# Mutating a minibinder against AmmeMemoRadiSam system protein A

The target was AmmeMemoRadiSam system protein A from Bacillota.

Target sequence: MMSAEDCILDLAIATVELYTRERRVPVFLKDEDFEKYDIKREDYEELKKLKAGCFVTLHNPELRGCIGTIEPVQDNLAEEIIQNALSACSRDPRFPLVQEEELDTLDYSVDVLGEPERVESLLDLNVERYGIIVSKGTRRGLLLPDLEGVDTVEKQLSIALRKANISPSEIYEVERFEVVRYEEGI

Starting binder sequence: MDLSLEEWKELIEQAFPDIIEELKQSPDDSPIQYFLFDDYGDALKVTFSNKNGEIKIELKLLEQ

A model of the two together, with the target as the first chain:
Amino acid sequence: MMSAEDCILDLAIATVELYTRERRVPVFLKDEDFEKYDIKREDYEELKKLKAGCFVTLHNPELRGCIGTIEPVQDNLAEEIIQNALSACSRDPRFPLVQEEELDTLDYSVDVLGEPERVESLLDLNVERYGIIVSKGTRRGLLLPDLEGVDTVEKQLSIALRKANISPSEIYEVERFEVVRYEEGI
Amino acid sequence: MDLSLEEWKELIEQAFPDIIEELKQSPDDSPIQYFLFDDYGDALKVTFSNKNGEIKIELKLLEQ
């Protein structure tokens, strides 16, 4: 049974279509929107209990827009998806505003960042599965998982530390997080 | 497309006026960060902040 995870992609689709067709910025979905876009209310309400960064990516068939957040800006994941979908279709300065005639050929994906968890051993890291956050005080560096050329935990750490201006000899904290992608067309 | 960092700042400022207005009302808040990705793994990190009443937009190209 598909769960709140199906709602993630459908919410992005609904946002782009509502804005593009009606110039309506969906602060809250209306009752008719839930039925039209096949979004279950219980799934939407579950997203409102979560807080995470996400990326909304549009292709047609080449990149058409991609805007996202690593640290969430909105109060919950449903609003984060809505705002990032709106931004991807209407605020990405690389591309013109998405037009109604494009909607039938857009491909959507949403990447949701998992909750960071503290790591006490480098054995709990995996460059393909986990991104990392290194921190000391207000200095902070982040690196996404599965990056080309980043094939060892040591390399992943060294890049994140450099971004944070943290020396490898300092005492710092390490967290890991997953990125889960939701997409059509597979 | 060879845009300078200054040209990128102008495009970003024009694209996110609601974020800028929100930040004016909440000085010294945590910065707000957005990312523009491409298919080749590069990202442009955009940081909006209000420091002592001054709105700042910082851009950093991230190669991954």
């Amino acid at each position: 049974m598909m769960s709140a995870e199906d709602c993630i992609l459908d919410l992005a689709i609904a946002t782009v279509e509502l804005y593009t067709r009606e110039r309506r910025v969906p602060v809250f979905l209306k009752d008719e929107d839930f039925e039209k876009y096949d979004i279950k209310r219980e799934d939407y309400e579950e997203l409102k209990k979560l807080k995470a960064g996400c990326f909304v990516t549009l292709h047609n068939p080449e990149l058409r827009g991609c805007i996202g957040t690593i640290e969430p800006v909105q109060d919950n994941l449903a609003e984060e998806i809505i705002q990032n979908a709106l931004s991807a279709c209407s605020r990405d300065p690389r591309f013109p505003l998405v037009q109604e005639e494009e909607l039938d050929t857009l491909d959507y994906s949403v990447d949701v960042l998992g909750e960071p968890e503290r790591v006490e051993s480098l054995l709990d890291l995996n460059v393909e599965r986990y991104g990392i956050i290194v921190s000391k005080g207000t200095r902070r560096g982040l690196l996404l998982p599965d990056l080309e050329g980043v094939d060892t935990v040591e390399k992943q750490l060294s890049i994140a530390l450099r971004k944070a201006n943290i020396s490898p000899s300092e005492i710092y904290e390490v967290e890991r997080f997953e990125v889960v992608r939701y997409e059509e067309g597979i | 497309m060879d845009l300078s960092l200054e040209e990128w700042k102008e495009l970003i400022e024009q694209a996110f006026p609601d974020i800028i207005e929100e930040l004016k009302q909440s000085p010294d808040d945590s910065p707000i960060q957005y990312f523009l990705f491409d298919d080749y793994g590069d990202a442009l990190k955009v940081t909006f902040s209000n420091k002592n009443g001054e709105i700042k937009i910082e851009l950093k190209l991230l190669e991954q």

All structures and outcomes here were computed predictions about the interface, not measurements.

## The first strand and its surroundings

Trial 1. Engineered into the starting design, F37M tightened predicted binding and gave a new baseline. Binder Met37 kept the phenylalanine's contacts with target Phe55 and Leu144 and its backbone hydrogen bonds to target Cys66 and Arg94, giving up only the packing against Cys66. A flexible side chain may have fitted this hydrophobic patch more easily than a rigid ring.

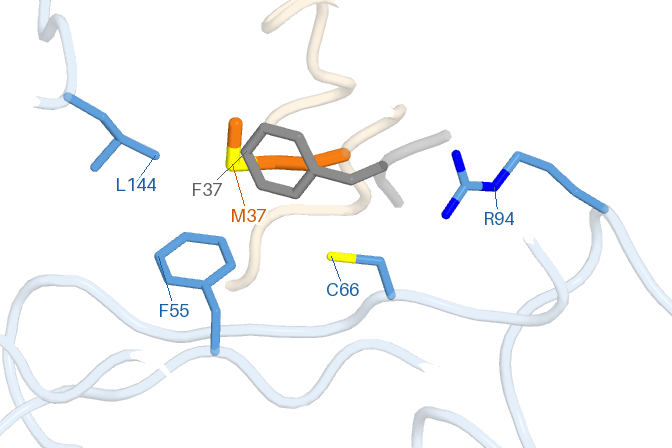
F37M, with the old side chain in gray, the new one in orange, and target Phe55, Cys66, Arg94 and Leu144 in blue. These views use one predicted model apiece and draw its polar contacts as dashes; the text follows the consensus of the predictions, so the two can differ.

Trial 2. With F35L+D38H, the modelled association seemed to deteriorate sharply. Binder Phe35 had rested against target Phe55 and Ile70 and paired its backbone with target Gly68, while binder Asp38 had only grazed the target. The variant could not be placed reliably. Losing the aromatic ring was a plausible cause, though neither mutation was tested alone.

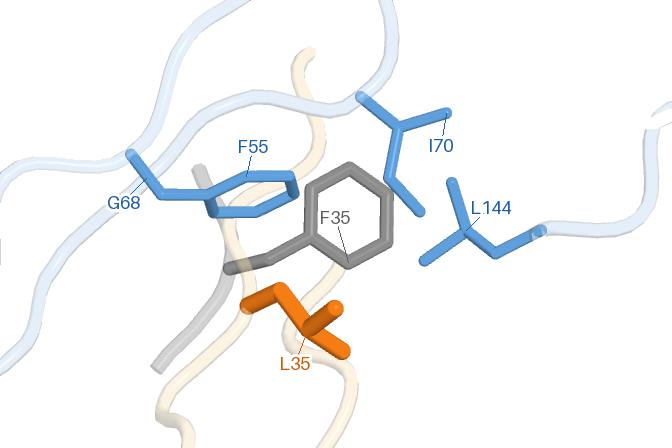
F35L beside target Phe55, Gly68, Ile70 and Leu144.

Trial 3. With L11M+D18E+G41N, predicted affinity fell. In the baseline, binder Leu11 lay against target Pro93, binder Asp18 formed a salt bridge with target Arg91, and binder Gly41 had no consistent partner. The variant's position on the target was uncertain, so contacts could not explain the decline.

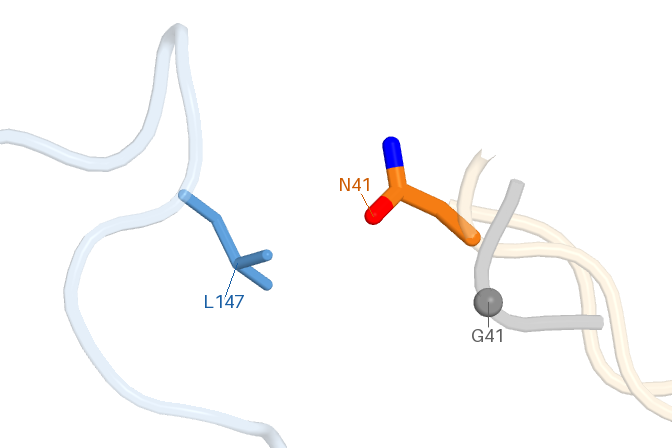
G41N near target Leu147.

Trial 4. For the L36I+L62Q+Q64N variant, modelled binding probably improved, and all three mutations entered the baseline. Binder Ile36 kept the leucine's contacts with target Ile67 and Pro93 and added Arg94. At the binder's tail, Gln62 settled against target Lys163, while Asn64 met target Ile159 and hydrogen-bonded to Arg162 and Lys163.

Elsewhere, binder Glu63 gained a backbone hydrogen bond to target Arg162, binder Asp39 reached target Leu63, and binder Ile12 lost contact with target Pro93. Polar amides plausibly suited the basic target helix near the tail, but their share could not be separated from that of Ile36.

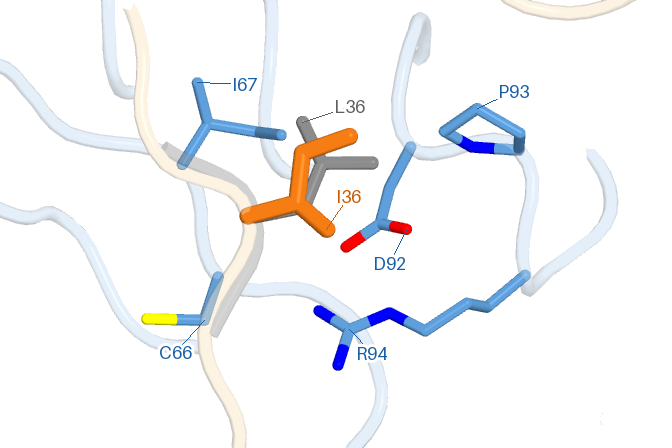
L36I among target Cys66, Ile67, Asp92, Pro93 and Arg94.

Trial 5. The predicted affinity class for F16Y+I32L+D38S was essentially unaltered, so the baseline stayed. Binder Tyr16 remained against target Ser87 and Arg91 and added a hydrogen bond to the Arg91 backbone. Binder Leu32 still met target Val73, binder Ser38 stayed peripheral, and binder Met37 gained contact with target Cys66. The added interactions brought no evident net benefit.

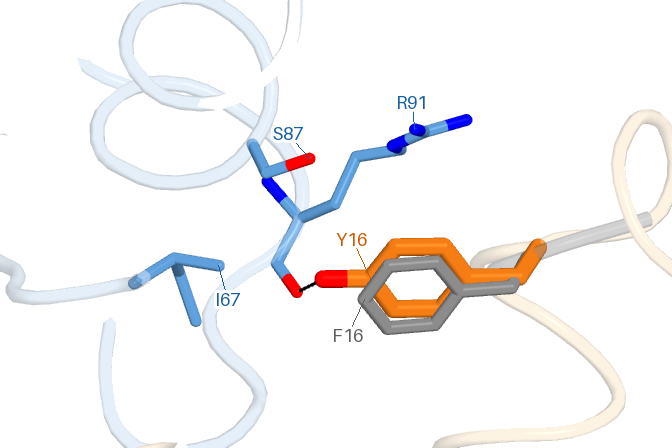
F16Y beside target Ile67, Ser87 and Arg91.

Trial 6. The model here was I36V+K45Y+E63Y, which appeared to impair binding severely and gave no dependable complex. Valine shortened binder residue 36, which had reached target Ile67, Pro93 and Arg94. The tyrosines replaced binder Lys45, which had hydrogen-bonded to the backbone of target Arg140, and binder Glu63, which had made a backbone hydrogen bond to target Arg162. Any of the three could have been responsible.

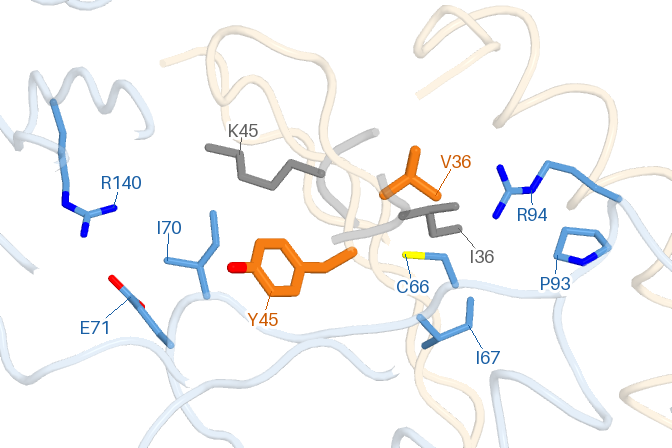
I36V and K45Y with target residues including Ile67, Pro93, Arg94 and Arg140.

## The helix and the neighbouring strand

Trial 7. Built into the baseline, F16W+I19F tightened predicted binding, and both mutations were carried forward. Binder Trp16 kept the contacts with target Ser87 and Arg91, extended to Ile67, and hydrogen-bonded to the Arg91 backbone. An indole offers both a broad nonpolar face and a hydrogen-bond donor, which may have suited this site. Binder Phe19 only brushed target Arg91 but could also have contributed. The gain came despite loss of the salt bridge from binder Asp18 to that arginine.

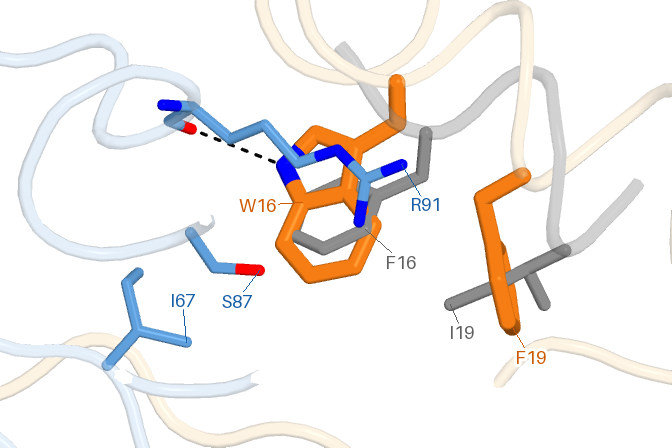
F16W and I19F with target Ile67, Ser87 and Arg91.

Trial 8. With M1T+F19L+Y34R, the computed association seemed to deteriorate greatly, and no trustworthy arrangement emerged. Binder Tyr34 had covered target Thr69 and Val73, a small uncharged surface that might accommodate arginine poorly. Binder Met1 had made no lasting contact, but the simultaneous removal of the binder's Phe19 ring left the cause open.

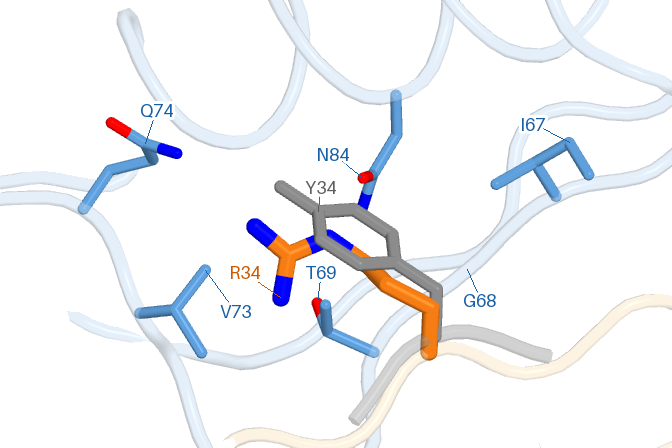
Y34R with target residues including Ile67, Thr69 and Val73.

Trial 9. With A15S+K60S, predicted affinity stayed about where it was, and the baseline was retained. Binder Ser15 lay against target Arg91 as alanine had. Binder Ser60 gave up the lysine's faint contacts with target Lys163 and Asn165, which apparently mattered little.

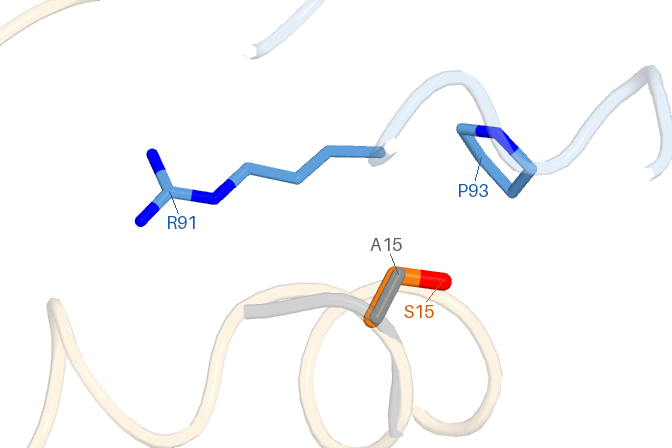
A15S beside target Arg91 and Pro93.

Trial 10. For the W16Q+F35E+Y40R variant, modelled binding probably deteriorated, and by a wide margin. Binder Gln16 kept the hydrogen bond to target Arg91 but lost Ile67 and Ser87. Binder Glu35 kept the backbone pairing with target Gly68 but put a carboxylate against hydrophobic Phe55 and Ile70. Binder Arg40 stayed at the margin, near target Leu147.

Nearby contacts also shifted, with binder Ile32 and Tyr34 leaving target Val73 and Thr69, respectively. The surviving hydrogen bonds seemingly could not compensate for the lost aromatic surface.

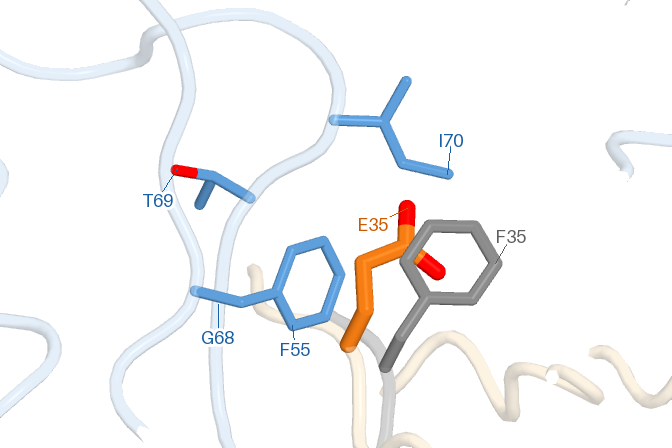
F35E beside target Phe55, Gly68, Thr69 and Ile70.

Trial 11. The computed affinity class for A15S+P31V was effectively unaltered, leaving the baseline in place. Binder Ser15 again preserved the contact with target Arg91, and neither proline nor valine at binder position 31 engaged the target consistently. Both sites appeared to tolerate these small side chains.

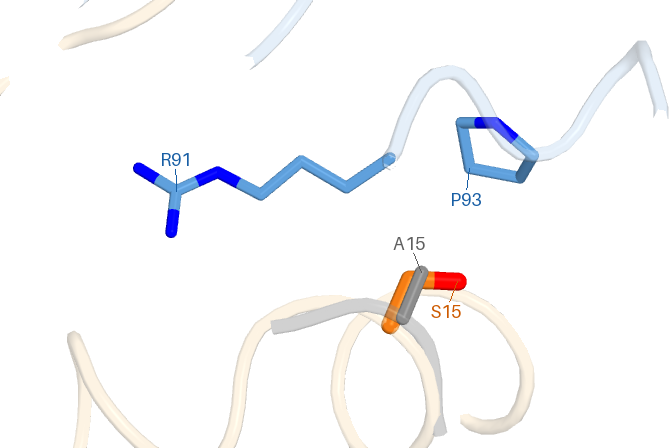
A15S with target Arg91 and Pro93.

Trial 12. Modelled in this case was P31V+I32A+K60S, which appeared to enhance binding and became the baseline. Binder Ala32 still touched target Val73 despite its smaller size, while binder Val31 and Ser60 had no regular target partners. P31V and K60S had each been neutral alongside A15S, pointing tentatively to I32A or to the combination. No new contact explained the gain.

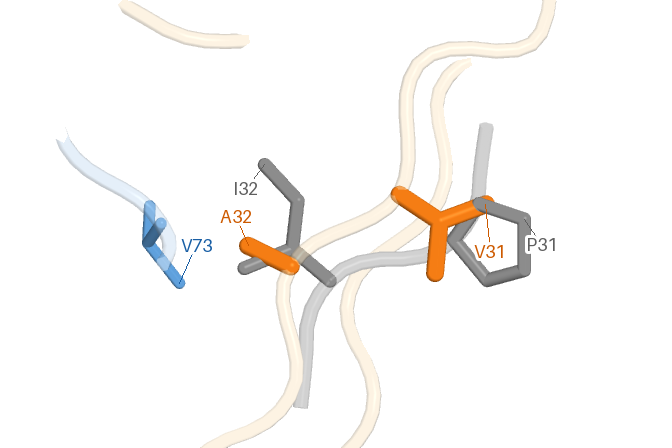
I32A and P31V with target Val73.

## The helix, the rim and the C-terminal tail

Trial 13. Introduced into the baseline, L11I+W16R greatly loosened predicted binding, leaving the binder without a reliable placement. Binder Leu11 had contacted target Pro93, and binder Trp16 had spanned target Ile67, Ser87 and Arg91. Arginine would bring a positive charge close to target Arg91, while a β-branched isoleucine might fit the binder's helix less well.

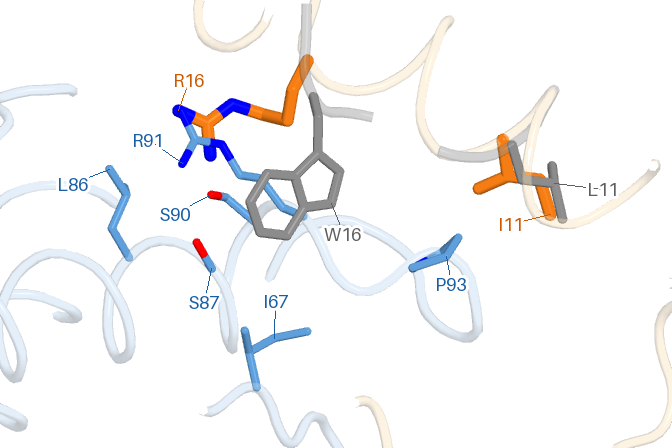
W16R and L11I laid onto the earlier design's pose, with target residues including Ile67, Ser87, Arg91 and Pro93.

Trial 14. With W16N+N64E, the modelled association seemed to weaken drastically, and the bound geometry was uncertain. Asparagine was probably too short to replace binder Trp16 against target Ile67. Binder Asn64 had by then been touching target Leu143 and hydrogen-bonding to Arg162 and Lys163. Glutamate there might have attracted those basic residues or been disfavored beside the leucine, and the paired mutations could not distinguish these possibilities.

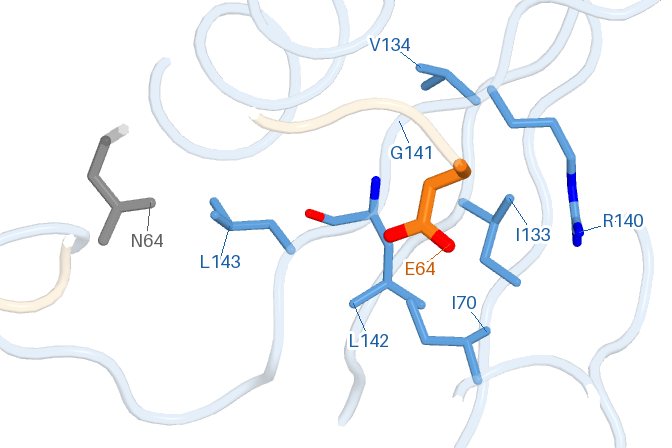
N64E laid onto the earlier design's pose, with target residues including Ile70, Arg140 and Leu143.

Trial 15. With F19V, predicted affinity fell steeply. Binder Phe19 had only skimmed target Arg91, so its direct contact hardly explained the drop. With valine, however, binder Ile12 lost the contact it had regained with target Pro93, and binder Ala15 left target Arg91. A new contact from binder Met1 to target Arg94 and a restored salt bridge from binder Asp18 to target Arg91 did not compensate. This single mutation suggested that the ring helped position the binder's helix.

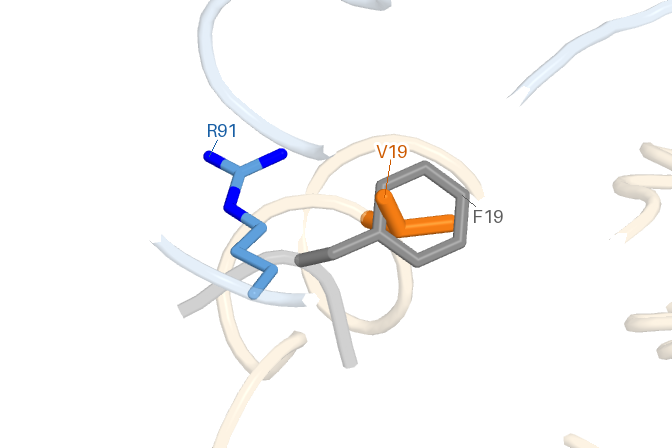
F19V near target Arg91.

Trial 16. For the Y34Q+Q62E variant, computed binding probably deteriorated a great deal, and no convincing complex formed in the model. Binder Tyr34 had lain over target Thr69 and Val73, and binder Gln62 against target Lys163. Glutamate beside a lysine looked chemically reasonable, making the lost ring the likelier cause, although this was not isolated.

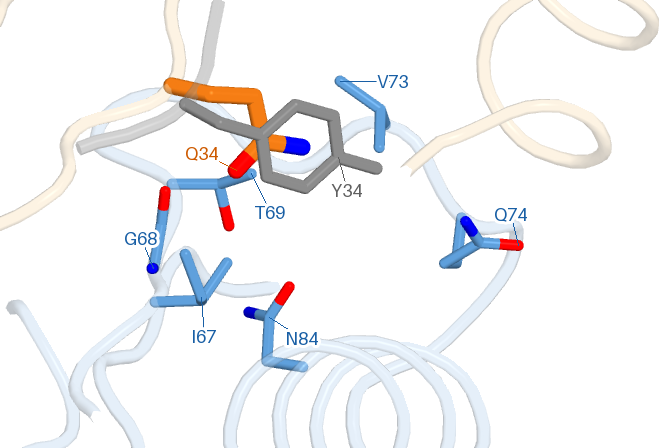
Y34Q with target residues including Thr69, Val73 and Gln74.

Trial 17. The predicted affinity class for F19E+G41F+E63Q was heavily compromised. Binder Phe41 turned a marginal contact with target Leu147 into a firm one and added a backbone hydrogen bond to Lys163. However, binder Gln63 lost the bond to target Arg162, and binder Glu19 merely grazed target Val73. Binder Ile12, Met37 and Asp39 also lost packing against target Pro93, Leu144 and His59, respectively. The scattered losses fitted a supporting role for binder Phe19, though added bulk at position 41 could also have shifted the binder.

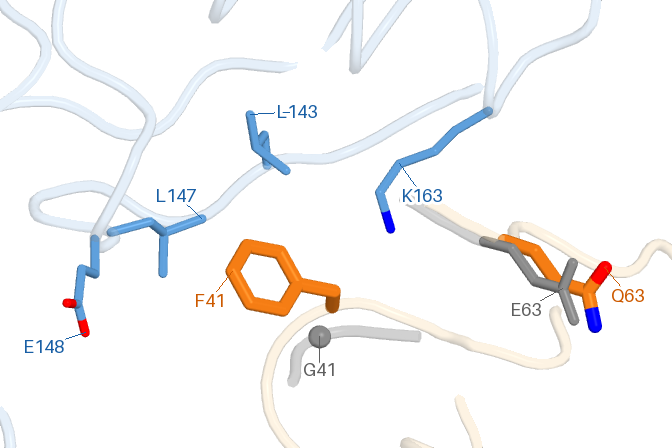
G41F and E63Q with target Leu143, Leu147, Glu148 and Lys163.

## The whole interface

The best design was the baseline set in trial 12, carrying F16W+I19F+P31V+I32A+L36I+F37M+K60S+L62Q+Q64N. It was predicted to bind far better than the starting design, with a confidently modelled interface.

Final binder sequence: MDLSLEEWKELIEQAWPDFIEELKQSPDDSVAQYFIMDDYGDALKVTFSNKNGEIKIELSLQEN

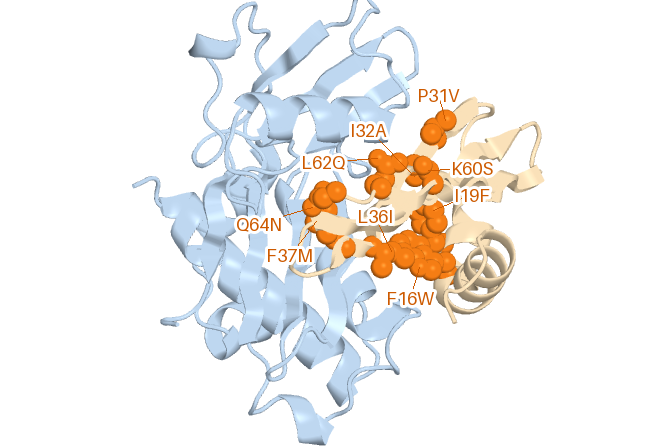
The final complex, with the target in pale blue, the binder in pale orange, and side chains that differ from the start as orange spheres.

The predictions favored a binder strand whose backbone paired with target Gly68 and Cys66 and whose side chains covered the surrounding hydrophobic surface. That meant aromatic residues at binder positions 34 and 35, isoleucine at 36 and flexible methionine at 37, with alanine sufficient at 32. Just beyond the strand, binder Asp39 hydrogen-bonded to target His59.

On the binder's helix, the models favored Trp16 against target Ile67, Ser87 and Arg91, together with Phe19 in an apparently supporting role. Binder Trp8, Leu11 and Ile12 provided nonpolar cover for target Pro93, and position 15 accepted alanine or serine. At the binder's tail, the favored design set polar Gln62, Glu63 and Asn64 against target Arg162 and Lys163.

The predictions argued against shrinking binder Phe19 and, on evidence from combined mutations only, against replacing the rings at binder positions 16, 34 and 35 with smaller or charged side chains. An extra hydrogen bond or salt bridge did not rescue predicted binding when hydrophobic packing was lost.